# Designing a nanobody against thioredoxin-1

This site on fruit fly thioredoxin-1 posed a mixed chemical problem. A tryptophan and several aliphatic side chains lay beside acidic residues and a loop with backbone groups available for hydrogen bonding. A binder had to cover nonpolar surface without leaving polar groups buried and unpaired.

Target sequence: MAGMQKKVIVVDSKNYFDKLIDDAGTSQYVLVEFFATWCGPCAMIGPRLEQLASDYFGRMLVLKIDVDLNEDLAVQYEVNSMPTFLIIKNRVTLIQFVGSNVDRVVNTVEKFVGKVEDSKEHKSKELPVKLP

Starting nanobody: QVQLAESGGGLVQPGGSLRLSCSASGGIDGIEAMGWYRQAPGKQRELVASIGFGRLGITNYADSVKGRFTISRDNVEKRVYLEMNNLKPEDTAVYYCNAQKSSTSYWGQGTQVTVSS

This is the structural model for those sequences.
């Protein structure tokens, strides 16, 4: 049941992180944000990360890692600037990028995980994607 | 209370370079990060660059300065430096040193940077 969260999970140790990645395995994607409490852009994106965790429940976990409290993880993923995002599946990092642009984060999630289930509750507001 | 002193501002032509310095004094133990913000007339104060005072020295840059500006630190003396290269007129602003400690921001008095022909 670990990894079946509708909310952003705050990771407090490498052991906990490794367990979450192992539990997600091949069944869930994992979106990871490396942040710091002194990073204003990181704080601004927080509410949208909570939205993503809720919208992608069952398909994707969303984790936050404070670099000042988890220096070993920051070193492991070569985090040099913030915020840094990863998408992981089956223990493999699929993409890593720096930036606080919410649209970029959402578009990247859609690219790897798919749209918010193409949920019928949200489809009425979407423009046609492509013309033949 | 943390006190911040900036220096290094001035007038420079487009394409030029400047180096800003900021020193922290007072209750400097526990400073988590230091950096630079700027404010042009009629605009809101915006982040330019910041650097963590943890072991790794992780940075955060505004997109508009990435590749042109470099922040660095002296963690022992609680100082930060901003190397500004390839300056453009839109970089004209008052630059403020910032320090973060215990969820509180501390600000310097600011130093003027003017990029003009």
């Amino acid at each position: 049941m670990a990894g079946m969260q509708k909310k952003v999970i705050v990771v407090d140790s490498k052991n906990y992180f490794d367990k979450l990645i192992d539990d997600a395995g091949t069944s869930q994607y994992v979106l990871v944000e490396f942040f710091a409490t002194w990073c204003g852009p990181c704080a601004m994106i927080g509410p949208r990360l909570e939205q993503l965790a809720s919208d992608y429940f069952g398909r994707m976990l969303v984790l936050k890692i404070d670099v000042d409290l988890n220096e070993d993880l920051a070193v492991q993923y070569e985090v040099n600037s913030m915020p840094t995002f990863l998408i992981i599946k089956n223990r493999v990092t699929l993409i890593q990028f720096v930036g606080s642009n919410v649209d970029r984060v959402v578009n990247t999630v859609e690219k790897f995980v798919g749209k918010v289930e193409d949920s019928k509750e949200h489809k009425s507001k979407e423009l046609p994607v492509k013309l033949p | 209370q943390v006190q911040l002193a900036e220096s290094g501002g001035g007038l420079v032509q487009p394409g030029g370079s400047l180096r800003l310095s900021c020193s922290a004094s007072g209750g400097i133990d526990g400073i988590e990060a230091m950096g630079w913000y700027r404010q042009a007339p009629g605009k809101q104060r915006e982040l330019v660059a910041s650097i963590g005072f943890g072991r790794l020295g992780i940075t955060n840059y505004a997109d508009s300065v990435k590749g042109r500006f470099t922040i660095s630190r002296d963690n022992v003396e609680k100082r930060v430096y901003l190397e500004m290269n390839n300056l453009k007129p839109e970089d004209t602003a008052v630059y403020y040193c910032n320090a973060q400690k215990s969820s509180t921001s501390y600000w310097g008095q600011g130093t003027q940077v003017t990029v003009s022909s």

Numbering is sequential along each chain and follows no antibody scheme. All structures and changes in binding came from computational prediction, with nothing measured in the lab.

At the start, binder A33, S50 and Q100 rested against target W38, and framework residue L47 against target P41. In the binder's CDR2, R55 formed a salt bridge with target E71, L56 and I58 supplied nonpolar packing, and T59 paired its backbone with those of target N80 and M82. Each mutant was made from the incumbent, the best nanobody so far, and compared with it.

## I51->R and I58->V

In CDR2, I51 only grazed target W38, while I58 lay against target V67, N80, S81 and M82. The mutant scored below the incumbent and was dropped. R51 stayed marginal, and V58 lost target V67, probably because valine is shorter. Binder L56 also shifted from target E71 toward A74.

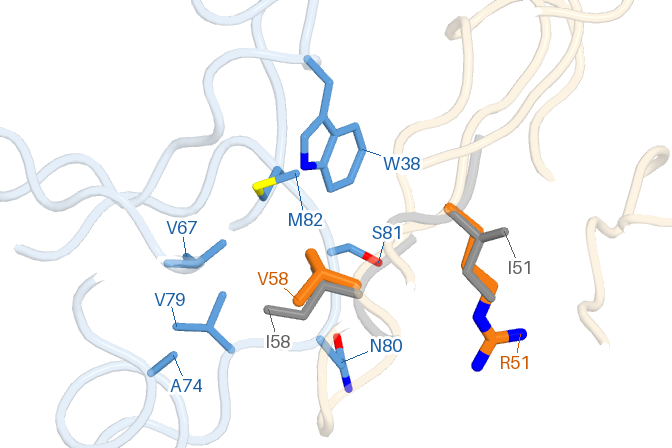
I58->V and I51->R (old side chains gray, new orange), with target W38, V67, N80 and M82 in blue. Dashes in these pictures mark polar contacts in a single prediction; only those that persist from model to model count as bonds in the text.

## G52->K, L56->M, I58->T and T59->N

G52 skirted target W38, L56 met target E71 and V75, and I58 and T59 held the target's N80 loop. These CDR2 mutations were predicted to weaken binding greatly, and the incumbent stayed. No reliable pose emerged, so contacts could not explain the loss.

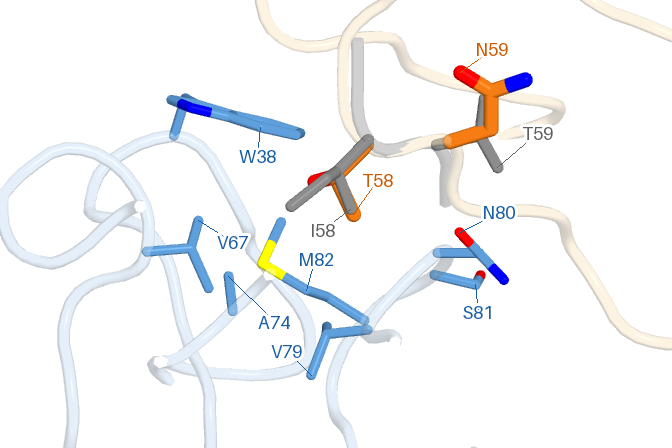
I58->T and T59->N overlaid on the earlier pose, with target W38, V67, N80 and M82.

## A33->S, G54->Y, L56->M and T59->S

A33 in CDR1 touched target W38, G54 and L56 bordered target E71, and T59 hydrogen-bonded to the target's N80 loop. By the score, the mutant was far inferior and was discarded. Its placement was uncertain, and no single mutation could be blamed.

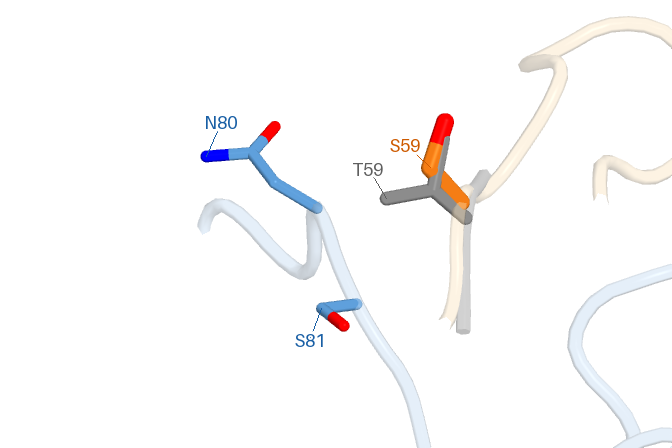
T59->S overlaid on the earlier pose, with target N80 and S81.

## A33->I, G52->Y, L56->N and I58->S

A33 and G52 were small residues beside target W38, while L56 and I58 covered target V75 and V67, respectively. The combination scored far below the incumbent, which remained. Without a dependable pose, crowding near the tryptophan and lost hydrophobic packing were only conjectures.

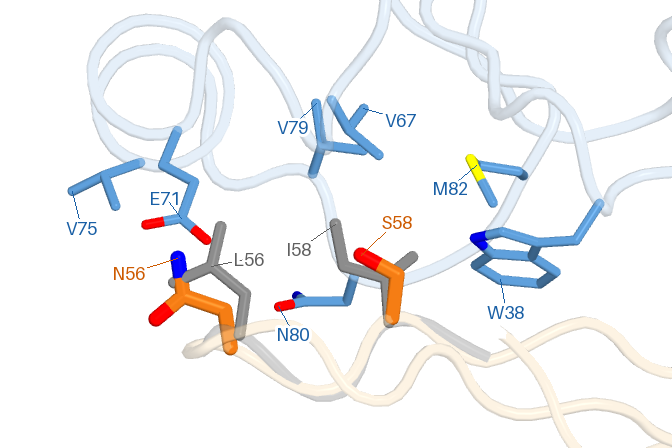
I58->S and L56->N overlaid on the earlier pose, with target V67, E71, V75 and M82.

## I31->L, E32->D, I58->F and Q100->K

In CDR1, I31 had no consistent contact and E32 brushed target T37 and W38. I58 lay between target V67 and the N80 loop, and Q100 in CDR3 touched target W38. This mutant scored above the incumbent and replaced it, carrying all four mutations forward.

F58 kept target V67, N80 and M82, gave up S81, and added W38, A74 and V79. L31 and D32 remained peripheral, and K100 still touched the tryptophan. The broader phenyl ring plausibly filled the hydrophobic patch better, although its contribution was not isolated.

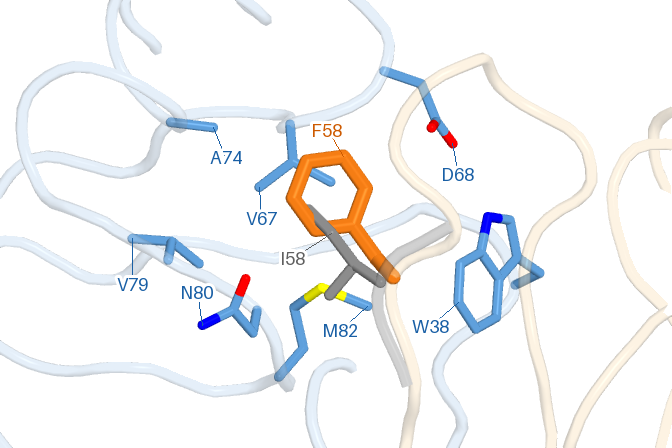
I58->F with target W38, V67, A74, V79, N80 and M82.

## A33->M, R55->N, F58->W and K100->Y

A33 and K100 flanked target W38, R55 paired with target E71, and F58 occupied the hydrophobic patch. Predicted binding weakened sharply, and the mutant was rejected. No trustworthy pose was found; added bulk or removal of the salt bridge's positive charge may have contributed.

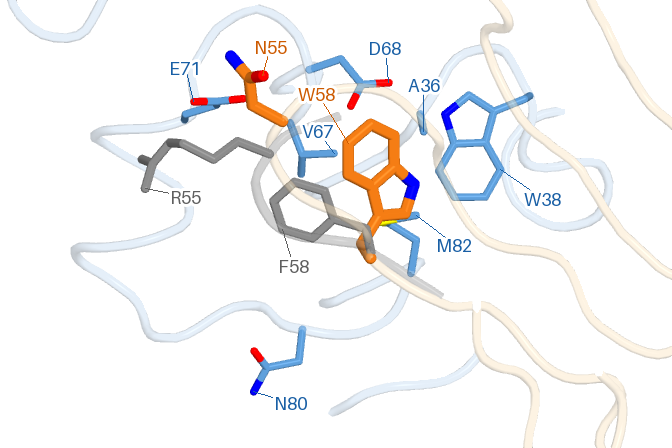
F58->W and R55->N overlaid on the earlier pose, with target W38, V67, E71 and M82.

## L56->S and F58->I

L56 leaned on target E71, and F58 reached from target W38 to V79. The pair was far inferior by the score and was not kept. Its binding geometry was unresolved. Isoleucine at 58 had supported a pose in the starting design, so shrinking residue 56 may have compounded the loss of the ring.

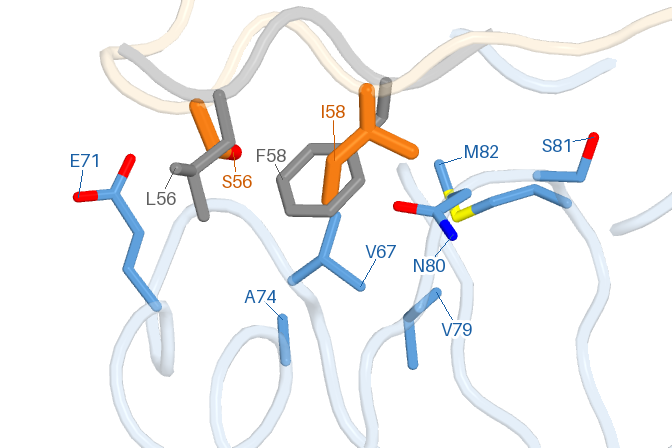
F58->I and L56->S with target V67, E71, A74, V79 and M82.

## I51->V, R55->K, L56->Y and F58->P

I51 lay at the edge of target W38, R55 and L56 engaged target E71, and F58 covered the hydrophobic patch. The mutant scored far lower, leaving the incumbent in place. No credible pose was available, but proline could have distorted the backbone beside T59 as well as removing aromatic packing.

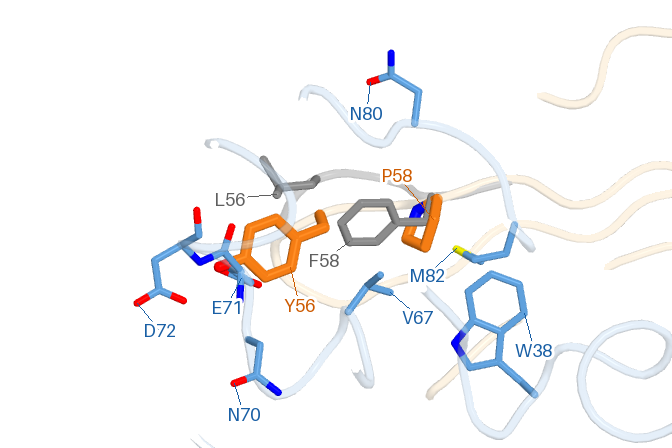
F58->P and L56->Y overlaid on the earlier pose, with target W38, V67, E71 and M82.

## L56->R and T59->W

L56 touched target E71, while T59 hydrogen-bonded to target N80, S81 and M82. The mutations were predicted to weaken binding and were dropped.

R56 now touched target V75 and hydrogen-bonded to N80 and the V79 backbone. W59 preserved the backbone pairing and added packing against target N80 and S81, but binder N60 lost target P41. The contacts did not clearly explain the decline, a reminder that new interactions need not bring a net gain.

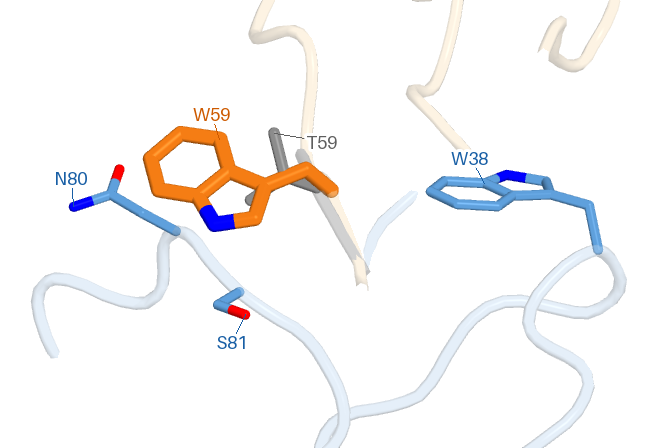
T59->W with target W38, N80 and S81.

## S50->D and F58->L

S50 and F58, both in CDR2, pressed against target W38. The mutant was inferior by the score, so the incumbent stood. D50 still touched the tryptophan, whereas L58 lost target W38 and A74. Leucine apparently covered less of the patch, and a carboxylate beside the indole may have been costly to desolvate.

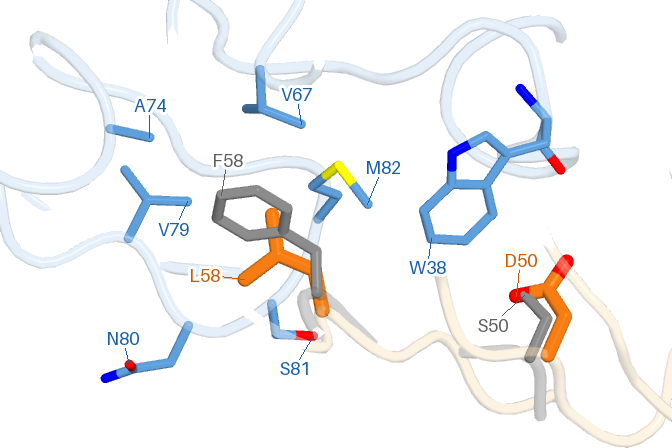
F58->L and S50->D with target W38, V67, A74, V79 and M82.

## G52->N and F58->L

G52 made only glancing contact with target W38, against which F58 packed. Scoring far below the incumbent, this mutant was set aside with no reliable pose. Because the preceding mutant had retained a pose with L58, suspicion fell on N52: the position may need glycine's small size or backbone freedom.

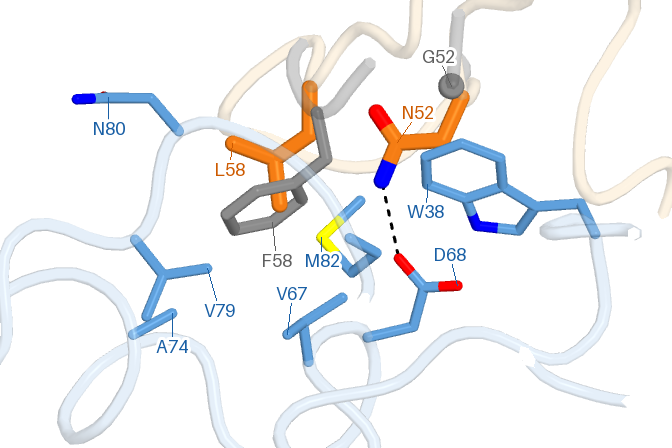
F58->L and G52->N with target W38, V67, D68 and M82.

## I28->T and G57->P

I28 in CDR1 had no persistent target contact, and G57 in CDR2 scarcely reached target N80. The pair was predicted to strengthen binding greatly, and the mutant became the incumbent.

Neither new residue gained contacts, although binder R55 added packing against target E71. That seemed too little to explain the gain. Proline may have stiffened CDR2 in its bound shape, but a contribution from T28 could not be excluded.

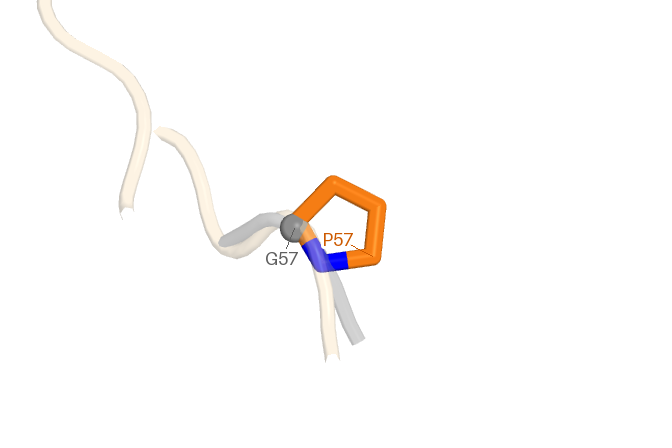
Close-up of G57->P in the binder.

## F58->I and T59->Q

F58 filled the hydrophobic patch, and T59 supplemented its backbone pairing with hydrogen bonds to target N80 and S81. The result was far inferior by the score and was discarded.

I58 lost target W38 and A74, and Q59 kept only the backbone pairing. Binder L47 lost target P41, and binder D32 approached the like-charged target D68. Poorer packing, lost hydrogen bonds and repulsion probably acted together.

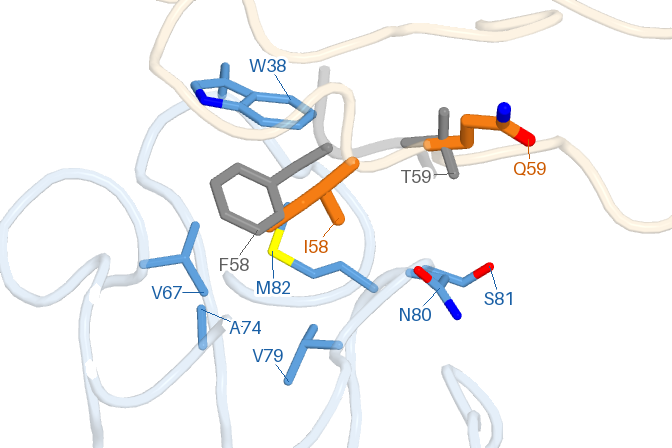
F58->I and T59->Q with target W38, V67, A74, N80, S81 and M82.

## G52->I and L56->V

G52 sat just beside target W38, and L56 rested on target E71. This mutant scored far below the incumbent and was not retained. Its pose was indeterminate, though the result fitted the idea that position 52 had little room for a side chain.

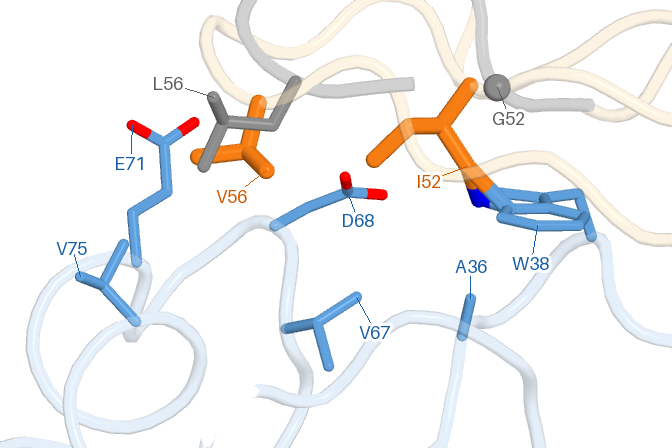
G52->I and L56->V with target W38, V67, E71 and V75.

## G52->I, R55->N, L56->M and P57->N

G52 and P57 lightly touched target W38 and N80, respectively, while R55 and L56 held target E71. A large weakening of binding was predicted, and the incumbent stayed. With no dependable pose, altered loop shape could not be distinguished from loss of the salt bridge.

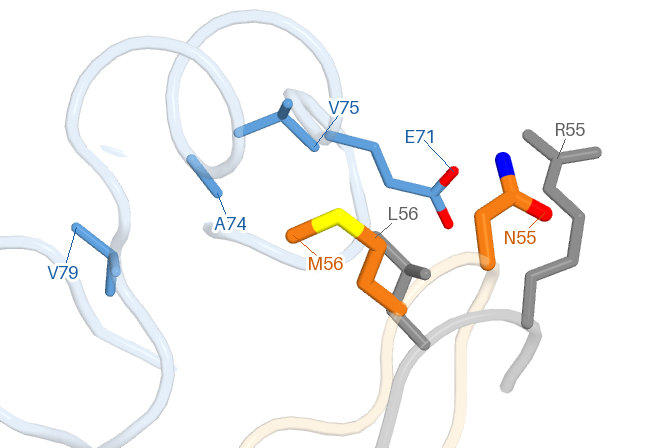
R55->N and L56->M overlaid on the earlier pose, with target E71, A74, V75 and V79.

## What the predictions favored

The best design carried I28->T, I31->L, E32->D, G57->P, I58->F and Q100->K. It scored far above the start, with a confidently modelled interface.

Final nanobody: QVQLAESGGGLVQPGGSLRLSCSASGGTDGLDAMGWYRQAPGKQRELVASIGFGRLPFTNYADSVKGRFTISRDNVEKRVYLEMNNLKPEDTAVYYCNAKKSSTSYWGQGTQVTVSS

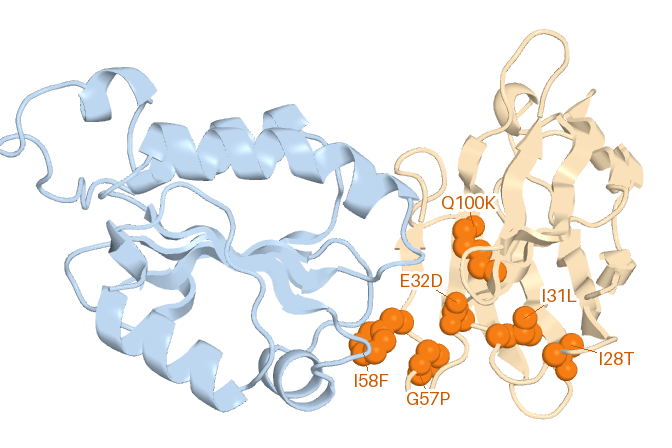
The final complex, with the target pale blue, the binder pale orange and side chains differing from the start as orange spheres.

The predictions favored an interface carried by CDR2. Phenylalanine at binder position 58 spanned target W38, V67, A74, V79 and M82, and threonine at 59 hydrogen-bonded to the target's N80 loop through both backbone and side chain. Cationic R55 and nonpolar L56 engaged target E71, with P57 possibly steadying the loop. Binder A33, S50 and K100 surrounded target W38. From the framework, L47 and N60 covered target P41, and K66 hydrogen-bonded to the backbone of target V98.

The predictions disfavored mutants with smaller or polar residues at 58, replacements for G52, or changes to A33, R55, L56 or T59. Every mutant combined several mutations, so these preferences remained inferences about individual positions.